The binder covers a largely helical surface of a DUF2267 domain-containing protein from Myxococcaceae, where nonpolar side chains are bordered by charged residues and short loops. Every structure described here is predicted, and every binding outcome is computed from the modelled interface rather than measured.

The target sequence is: MAQAHENETEKQERHERRHDAHVRATYAAFIRHLCELSALPPALAECAAVSVLGALERRLMPDGARNLESQLPRLLVAFLPPAEERPPRPRRFGREALVESVAEDLQMPVDRAELVVRSVLRAFQDQISEGEADKVASNLPADLQALWRLTQ

The starting design, a 68-residue minibinder, is: SEAREIFRLGFRAFAAYAFGPDSGDGLTPDAFRALVEEFKKLSPSDSDPEFAEHAMRILRRFLKIIEN

In silico complex, binder last:
Amino acid sequence: MAQAHENETEKQERHERRHDAHVRATYAAFIRHLCELSALPPALAECAAVSVLGALERRLMPDGARNLESQLPRLLVAFLPPAEERPPRPRRFGREALVESVAEDLQMPVDRAELVVRSVLRAFQDQISEGEADKVASNLPADLQALWRLTQ
Amino acid sequence: SEAREIFRLGFRAFAAYAFGPDSGDGLTPDAFRALVEEFKKLSPSDSDPEFAEHAMRILRRFLKIIEN
């Protein structure tokens, strides 16, 4: 009993360490890729990713948000509120409001913020499967779908 | 949560410092350090320990940039 319990505990701790290292590496790689796409310094790229993901989560139906989140780095998803703290219905807003929200968060003009949003959406799409990208797009109003597709 | 709100304020303050039209104006290392300490007090109350740990890492990185 004690031998089996200790072996299982040691196995669990080793698994958790490898998982944590993988999770950190995945997040770091995503931010580096975003820096390449956006030309932002790393600190601002992190802010941009958090801001855009938050805005997108607020617009998506719960199923769409869950699908997107399952494909993104866990440490990025950690910035989103837990599911029980989220409103039951998505906020209804379009492209202009999304870009303005990001511009406010990043303290930059809306023209520059739009370019940043495009880079972040491109980075999200590079992380997720084509099928999940289609699901995310299907949960967006037409002007946001257009923005999502223009990142290609 | 209150911790997430403080993080967002720190995030906006840093962005304004680093990239705003009046960069560096009105934000001191002492003011940002106080914000980080407030986050540290509040973050154990958040239900997600991954958020708390990762957000603190980011805020400390911001503080280091402001101090240099």

The binder meets the target with its first and third helices. The first runs from the target's Phe79, past Cys47, to Leu44 and the stretch from Glu104 to Gln107. The third lies against the target's Ala43, Leu75 and Phe79 and forms salt bridges with Arg24 and Glu46. All mutations are in the binder, and each mutant is compared with its parent, the best design up to that point.

Against the starting design, Phe11→Met with Ala15→Ser is predicted to give a better binder. Both positions lie in the first helix. Phe11 rests on the target's Cys47, Asp105 and Leu106, whereas Met11 keeps Cys47 and reaches Val50, so a flexible nonpolar chain may suit this spot better than a rigid ring. Ser15 retains alanine's contact with the target's Leu106, and the binder's Glu50 gains one with Leu75. The two mutations cannot be credited separately, and both are carried forward.

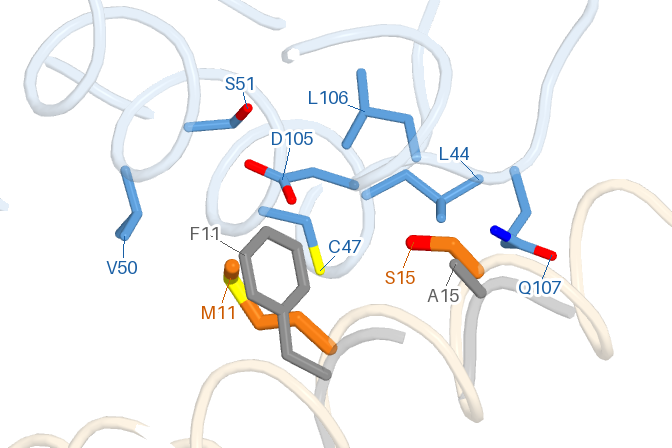
Phe11→Met and Ala15→Ser, with old side chains in gray, new ones in orange and target residues, including Cys47, Val50, Asp105 and Leu106, in blue. These views use one predicted model apiece and draw its polar contacts as dashes; the text goes by what most predictions agree on, which may be fewer bonds.

For Phe14→Glu with Phe62→Ile, the predicted verdict on binding is strongly unfavorable. In the parent, Phe14 of the first helix covers the target's Ala43 and Leu44, while Phe62 of the third covers Ala43 and Cys47. The mutant cannot be placed reliably, so its contacts are unknown. A carboxylate on this nonpolar patch would probably lose water without gaining a partner, and isoleucine offers less surface than the ring it replaces.

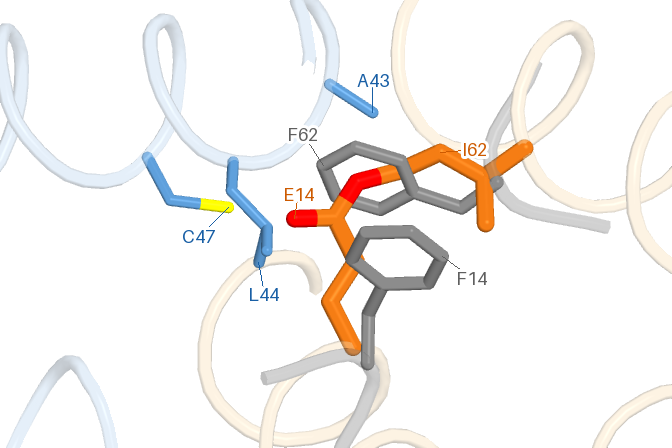
Phe14→Glu and Phe62→Ile, laid onto the parent's pose beside the target's Ala43, Leu44 and Cys47.

With Met11→Lys and Ala16→Asp, predicted binding moves sharply downward. These first-helix mutations put charges where methionine lies against the target's Cys47 and Val50 and alanine against Gln107, and no dependable bound arrangement emerges. Lysine resembles methionine in length and flexibility, but its charged tip is plausibly unwelcome among nonpolar neighbors. The aspartate may add a cost of its own.

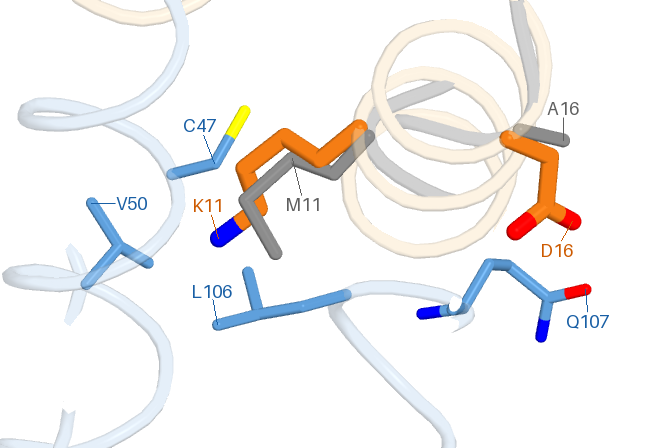
Met11→Lys and Ala16→Asp, superimposed on the parent's pose with the target's Cys47, Val50, Leu106 and Gln107.

Relative to the parent, Phe19→Val with Ser47→Glu is predicted to leave binding about the same. At the end of the first helix, Phe19 contacts the target's Leu40, Leu44 and Met108, of which valine keeps only Met108. In a binder loop, Ser47 grazes the target's Pro82, and glutamate finds no lasting partner. The ring's extra reach therefore seems to be worth little. The parent is retained.

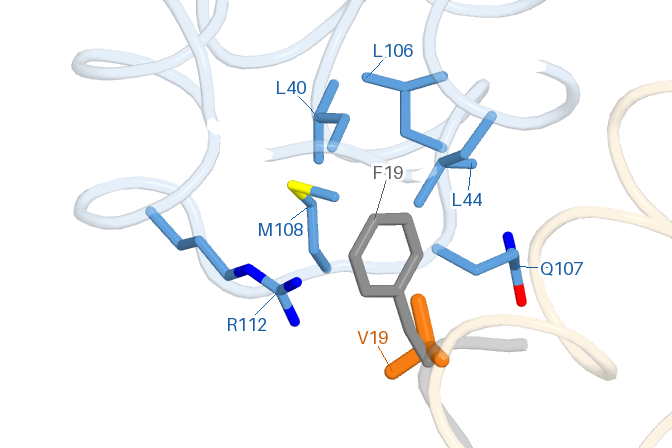
Phe19→Val among target residues including Leu40, Leu44 and Met108.

The computed verdict on Arg57→Gln with Phe62→Tyr, both in the third helix, is strongly unfavorable. Glutamine removes a positive charge from beside the target's Arg24 but makes no stable contact. Tyrosine stays on the target's Ala43 and Cys47 and adds hydrogen bonds to the Ala43 backbone and to Glu46. These apparent gains do not explain the result, although partly burying a hydroxyl can cost more than its hydrogen bonds return.

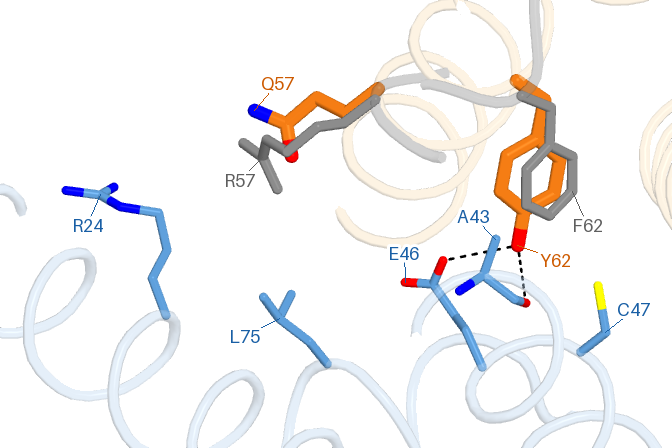
Arg57→Gln and Phe62→Tyr with the target's Arg24, Ala43, Glu46 and Cys47.

Phe14→Leu with Ile58→Val sends predicted binding steeply downward. The parent's Phe14 lies on the target's Ala43 and Leu44, and its Ile58, in the third helix, on Glu46 and Phe79. Both replacements are nonpolar but smaller, and the mutant has no trustworthy placement. Hydrophobic character alone appears insufficient at one or both positions, where size and shape may matter too.

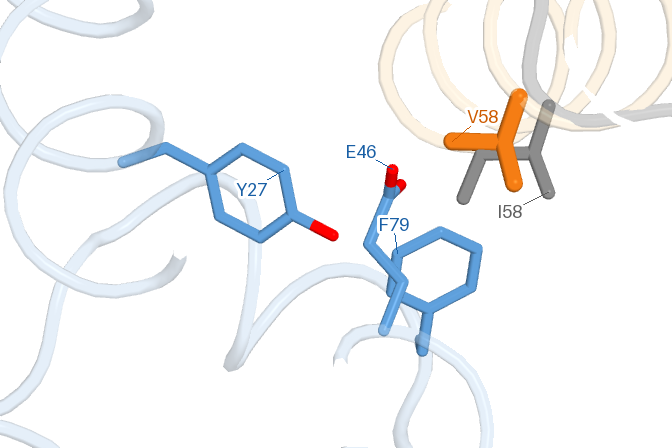
Ile58→Val beside the target's Tyr27, Glu46 and Phe79.

Compared with the parent, Phe7→Asn with Arg8→Asn is expected to make a far poorer binder. Early in the first helix, Phe7 leans on the target's Phe79, while Arg8 forms a salt bridge with Asp105 despite the target's nearby Arg58. Short, neutral asparagine can supply neither an aromatic face nor a charge, which may be why the modelled complex becomes uncertain.

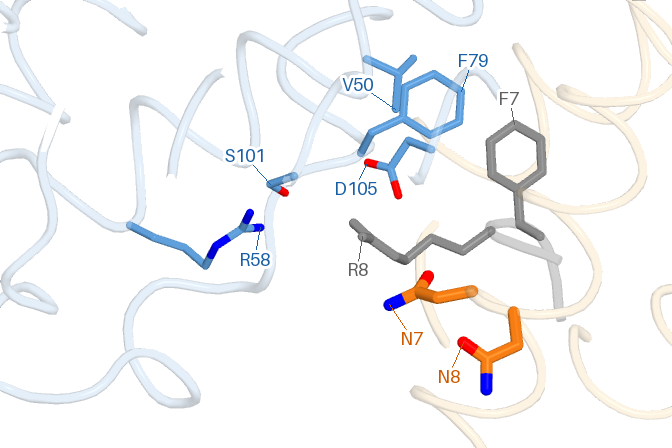
Phe7→Asn and Arg8→Asn, laid onto the parent's pose near the target's Arg58, Phe79 and Asp105.

For Phe19→Leu with Leu42→Ala, the predicted verdict is favorable. Leu19 gives up the target's Leu40 but holds Met108 and also Leu44, which valine fails to reach. Binder position 42, in the second helix, has no persistent target contact before or after, so any effect there is presumably indirect. Leucine may be a good size for this edge of the site, although its contribution is not isolated. Both mutations enter the new parent.

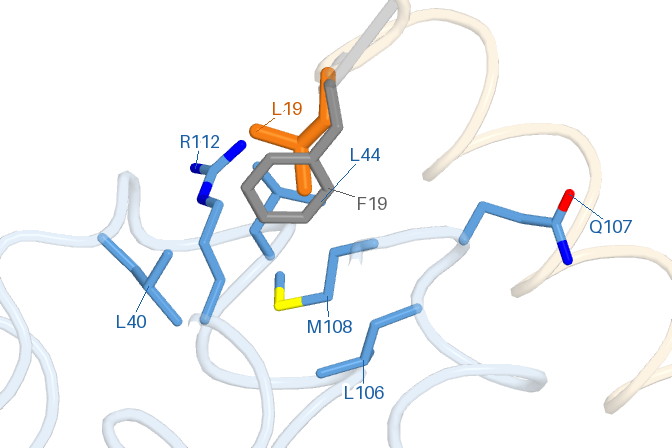
Phe19→Leu among target residues including Leu40, Leu44 and Met108.

With Phe7→Tyr and Met11→Ala, the predicted direction of binding is sharply downward. The first mutation adds a hydroxyl to the ring that meets the target's Phe79, and the second removes most of the chain that reaches Cys47 and Val50. The mutant's position on the target is unresolved, but either a gap at position 11 or a poorly accommodated hydroxyl could account for the loss.

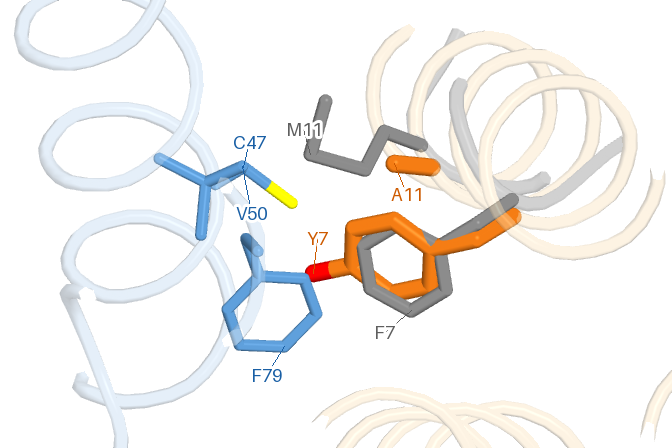
Phe7→Tyr and Met11→Ala, superimposed on the parent's pose with the target's Cys47, Val50 and Phe79.

Against the parent, Met11→Gly with Ile58→Tyr is predicted to give a much poorer binder. Glycine has no side chain to offer the target's Cys47 and Val50, and it tends to destabilize helices. Tyrosine may be too bulky for the space isoleucine occupies against the target's Glu46 and Phe79. With no reliable model of this complex, both explanations remain inferences.

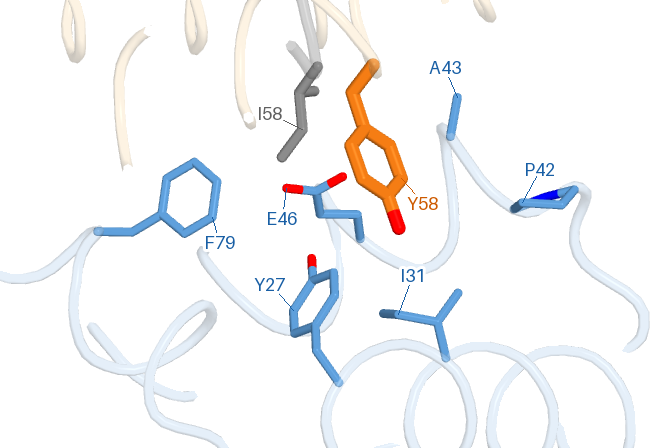
Ile58→Tyr with target residues including Tyr27, Glu46 and Phe79.

The computed verdict on Leu19→Phe with Phe51→Leu is strongly unfavorable. The restored Phe19 keeps the target's Leu44 and Met108 and adds Leu40 and Arg112. In the third helix, Leu51 meets the target's Ala78 and Phe79, as phenylalanine does in the parent. The contacts thus offer no clear explanation. Since earlier parents tolerate Phe19, suspicion falls on the loss of the ring at position 51, though the reversion may contribute.

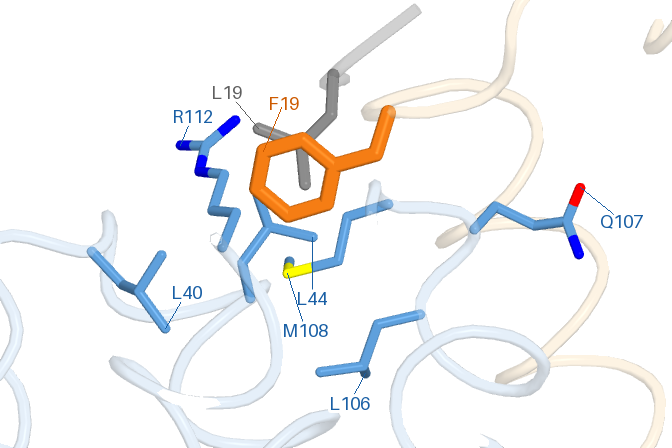
Leu19→Phe beside the target's Leu40, Leu44, Met108 and Arg112.

Together, Pro21→Val, Arg57→Glu and Ile65→Glu move predicted binding upward. In this parent, Arg57 pairs with the target's Glu46, whereas Glu57 pairs with Arg24. The reversal plausibly helps because it makes a partner of Arg24, which in earlier models sits close to the like charge of Arg57. The other changes look peripheral but cannot be discounted: Val21, in a loop, begins to brush the target's Gln107, and position 65 in the third helix only skims Ala43 in either form. All three pass into the new parent.

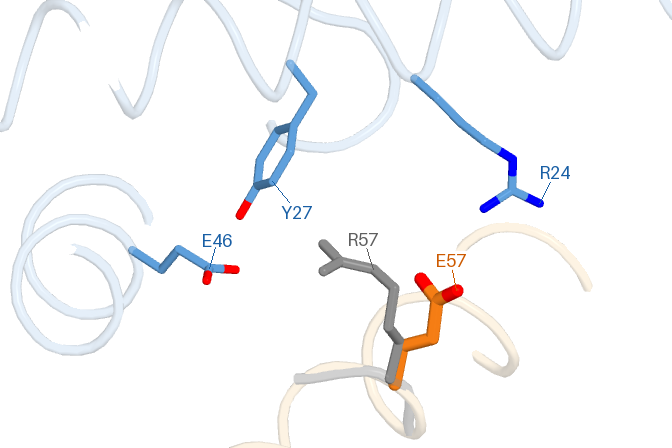
Arg57→Glu with the target's Arg24, Tyr27 and Glu46.

Set against this parent, Ala16→Arg, Phe39→Tyr and Ile58→Leu are predicted to yield a poorer binder. Arg16 keeps alanine's contact with the target's Gln107, and position 39 in the second helix stays out of the interface. Leu58 holds the target's Phe79 but loses Glu46, perhaps because it branches differently from isoleucine. Elsewhere, the binder's Arg12 gains packing against Asp105, but its Arg4 no longer rests on Phe79 and Leu80, nor its Ala55 on Phe79. The cost may therefore be spread across the interface.

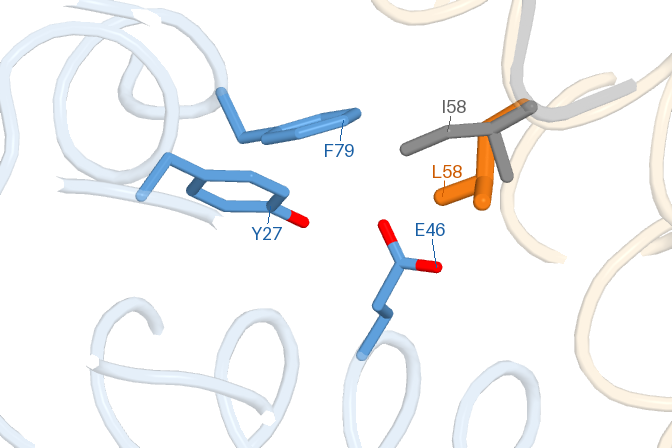
Ile58→Leu beside the target's Tyr27, Glu46 and Phe79.

For Ala16→Arg with His54→Ala, the predicted verdict is unfavorable. Arg16 adds a hydrogen bond to the target's Gln107. In the parent's third helix, His54 nestles among the target's Tyr27, Leu75 and Phe79 and hydrogen-bonds to the Leu75 backbone, while alanine retains only Phe79. The binder's Arg4 also loses its packing along the target's Phe79, Leu80 and Pro81. The new hydrogen bond apparently cannot offset these losses.

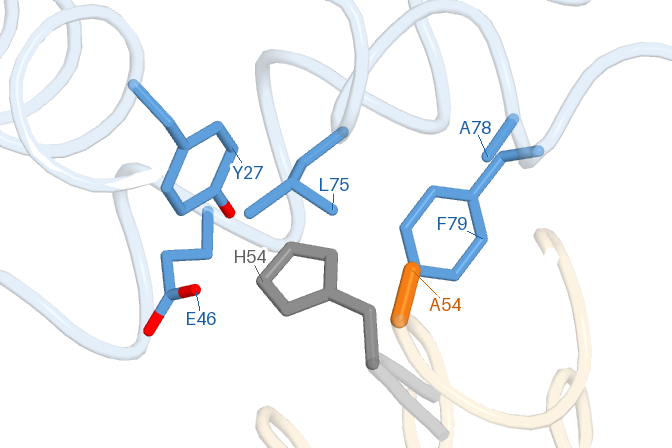
His54→Ala with target residues including Tyr27, Leu75 and Phe79.

Ala16→Arg with Phe62→Met takes predicted binding downward. Arg16 again hydrogen-bonds to the target's Gln107, but Met62 makes only glancing contact with Ala43 and Cys47, which the ring covers. The binder's Arg4 again loses its packing from Phe79 to Pro81. Every Arg16 mutant loses some of that packing, suggesting that a long side chain here shifts the first helix, although the mutation is never tested alone.

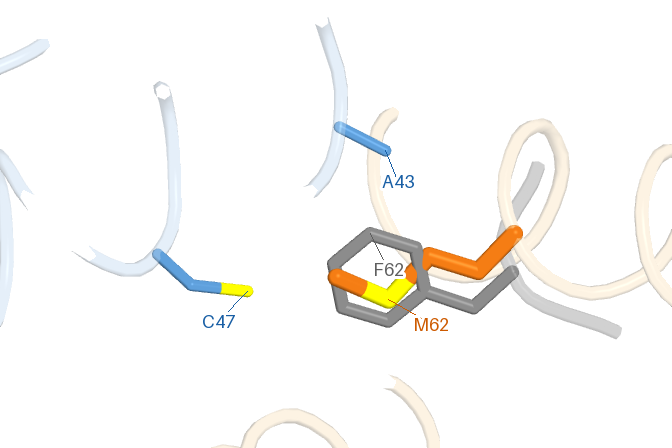
Phe62→Met beside the target's Ala43 and Cys47.

Relative to the parent, Arg4→His, Ala18→Lys and Asp48→Leu are predicted to leave binding essentially unchanged. Near the start of the first helix, Arg4 hydrogen-bonds to the target's backbone at Ala78, Phe79 and Leu80 and lies along Phe79 to Pro81, whereas histidine keeps only the hydrogen bond to Phe79. Farther along that helix, Lys18 adds the target's Pro41 to an existing contact with Leu44, and in the loop Leu48 settles on Pro82, which aspartate scarcely reaches. The binder's Ser15 gains contact with Gln107, while its Glu50 loses Leu75. Gains and losses may roughly cancel, and the parent is kept.

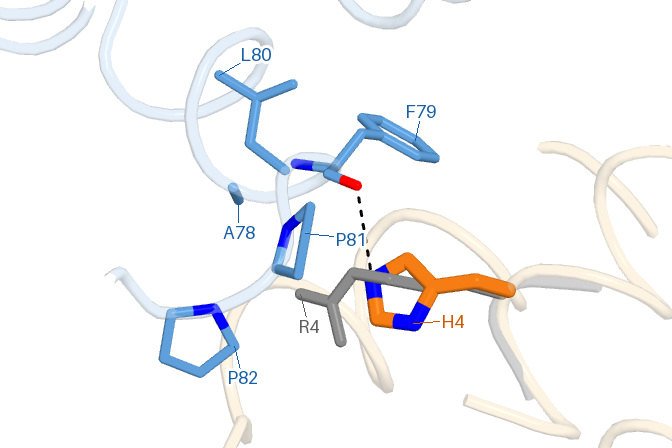
Arg4→His alongside the target's Ala78, Phe79, Leu80, Pro81 and Pro82.

The best design overall thus carries Phe11→Met, Ala15→Ser, Phe19→Leu, Pro21→Val, Leu42→Ala, Arg57→Glu and Ile65→Glu. It is predicted to bind far better than the starting design, and its interface is modelled with confidence.

Its sequence is: SEAREIFRLGMRAFSAYALGVDSGDGLTPDAFRALVEEFKKASPSDSDPEFAEHAMEILRRFLKEIEN

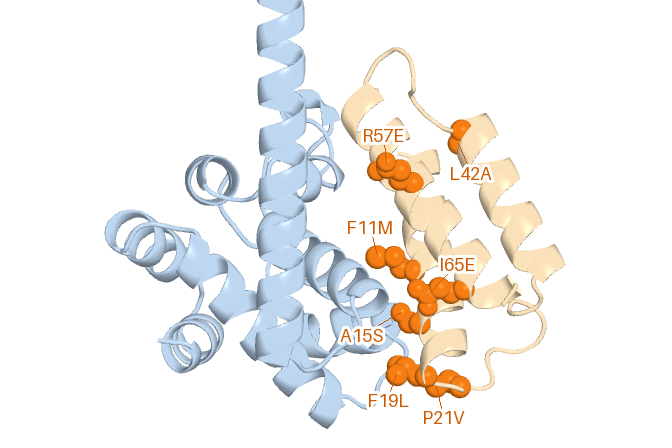
The whole final complex, with the target in pale blue, the binder in pale orange and the side chains that differ from the start as orange spheres.

Against this target, the predictions favor a closely fitted nonpolar center, although the evidence for each position comes from combined mutations. The target's Phe79 is best surrounded by the binder's Phe7, Phe51, His54 and Ile58, and the patch formed by Ala43, Leu44 and Cys47 is best covered by phenylalanines at binder positions 14 and 62. A flexible methionine at position 11 reaches the target's Val50, leucine suits position 19, and the best design keeps small residues at 15 and 16.

Around this center, the predictions favor complementary charges. The binder's Glu53 and Glu57 face the target's Arg24, and its Glu50 faces Arg74. Its Arg8, Arg12 and Arg61 pair with Asp105, Glu104 and Glu46, respectively, while its Arg4 holds the target's backbone around Phe79. The changes to avoid, as far as the models show, are charges or hydroxyls in the nonpolar center, trimming of its aromatic rings or of Met11, reshaping of Ile58, and probably a charged or bulky residue at position 16. An added hydrogen bond is not expected to make up for disturbed packing at the center.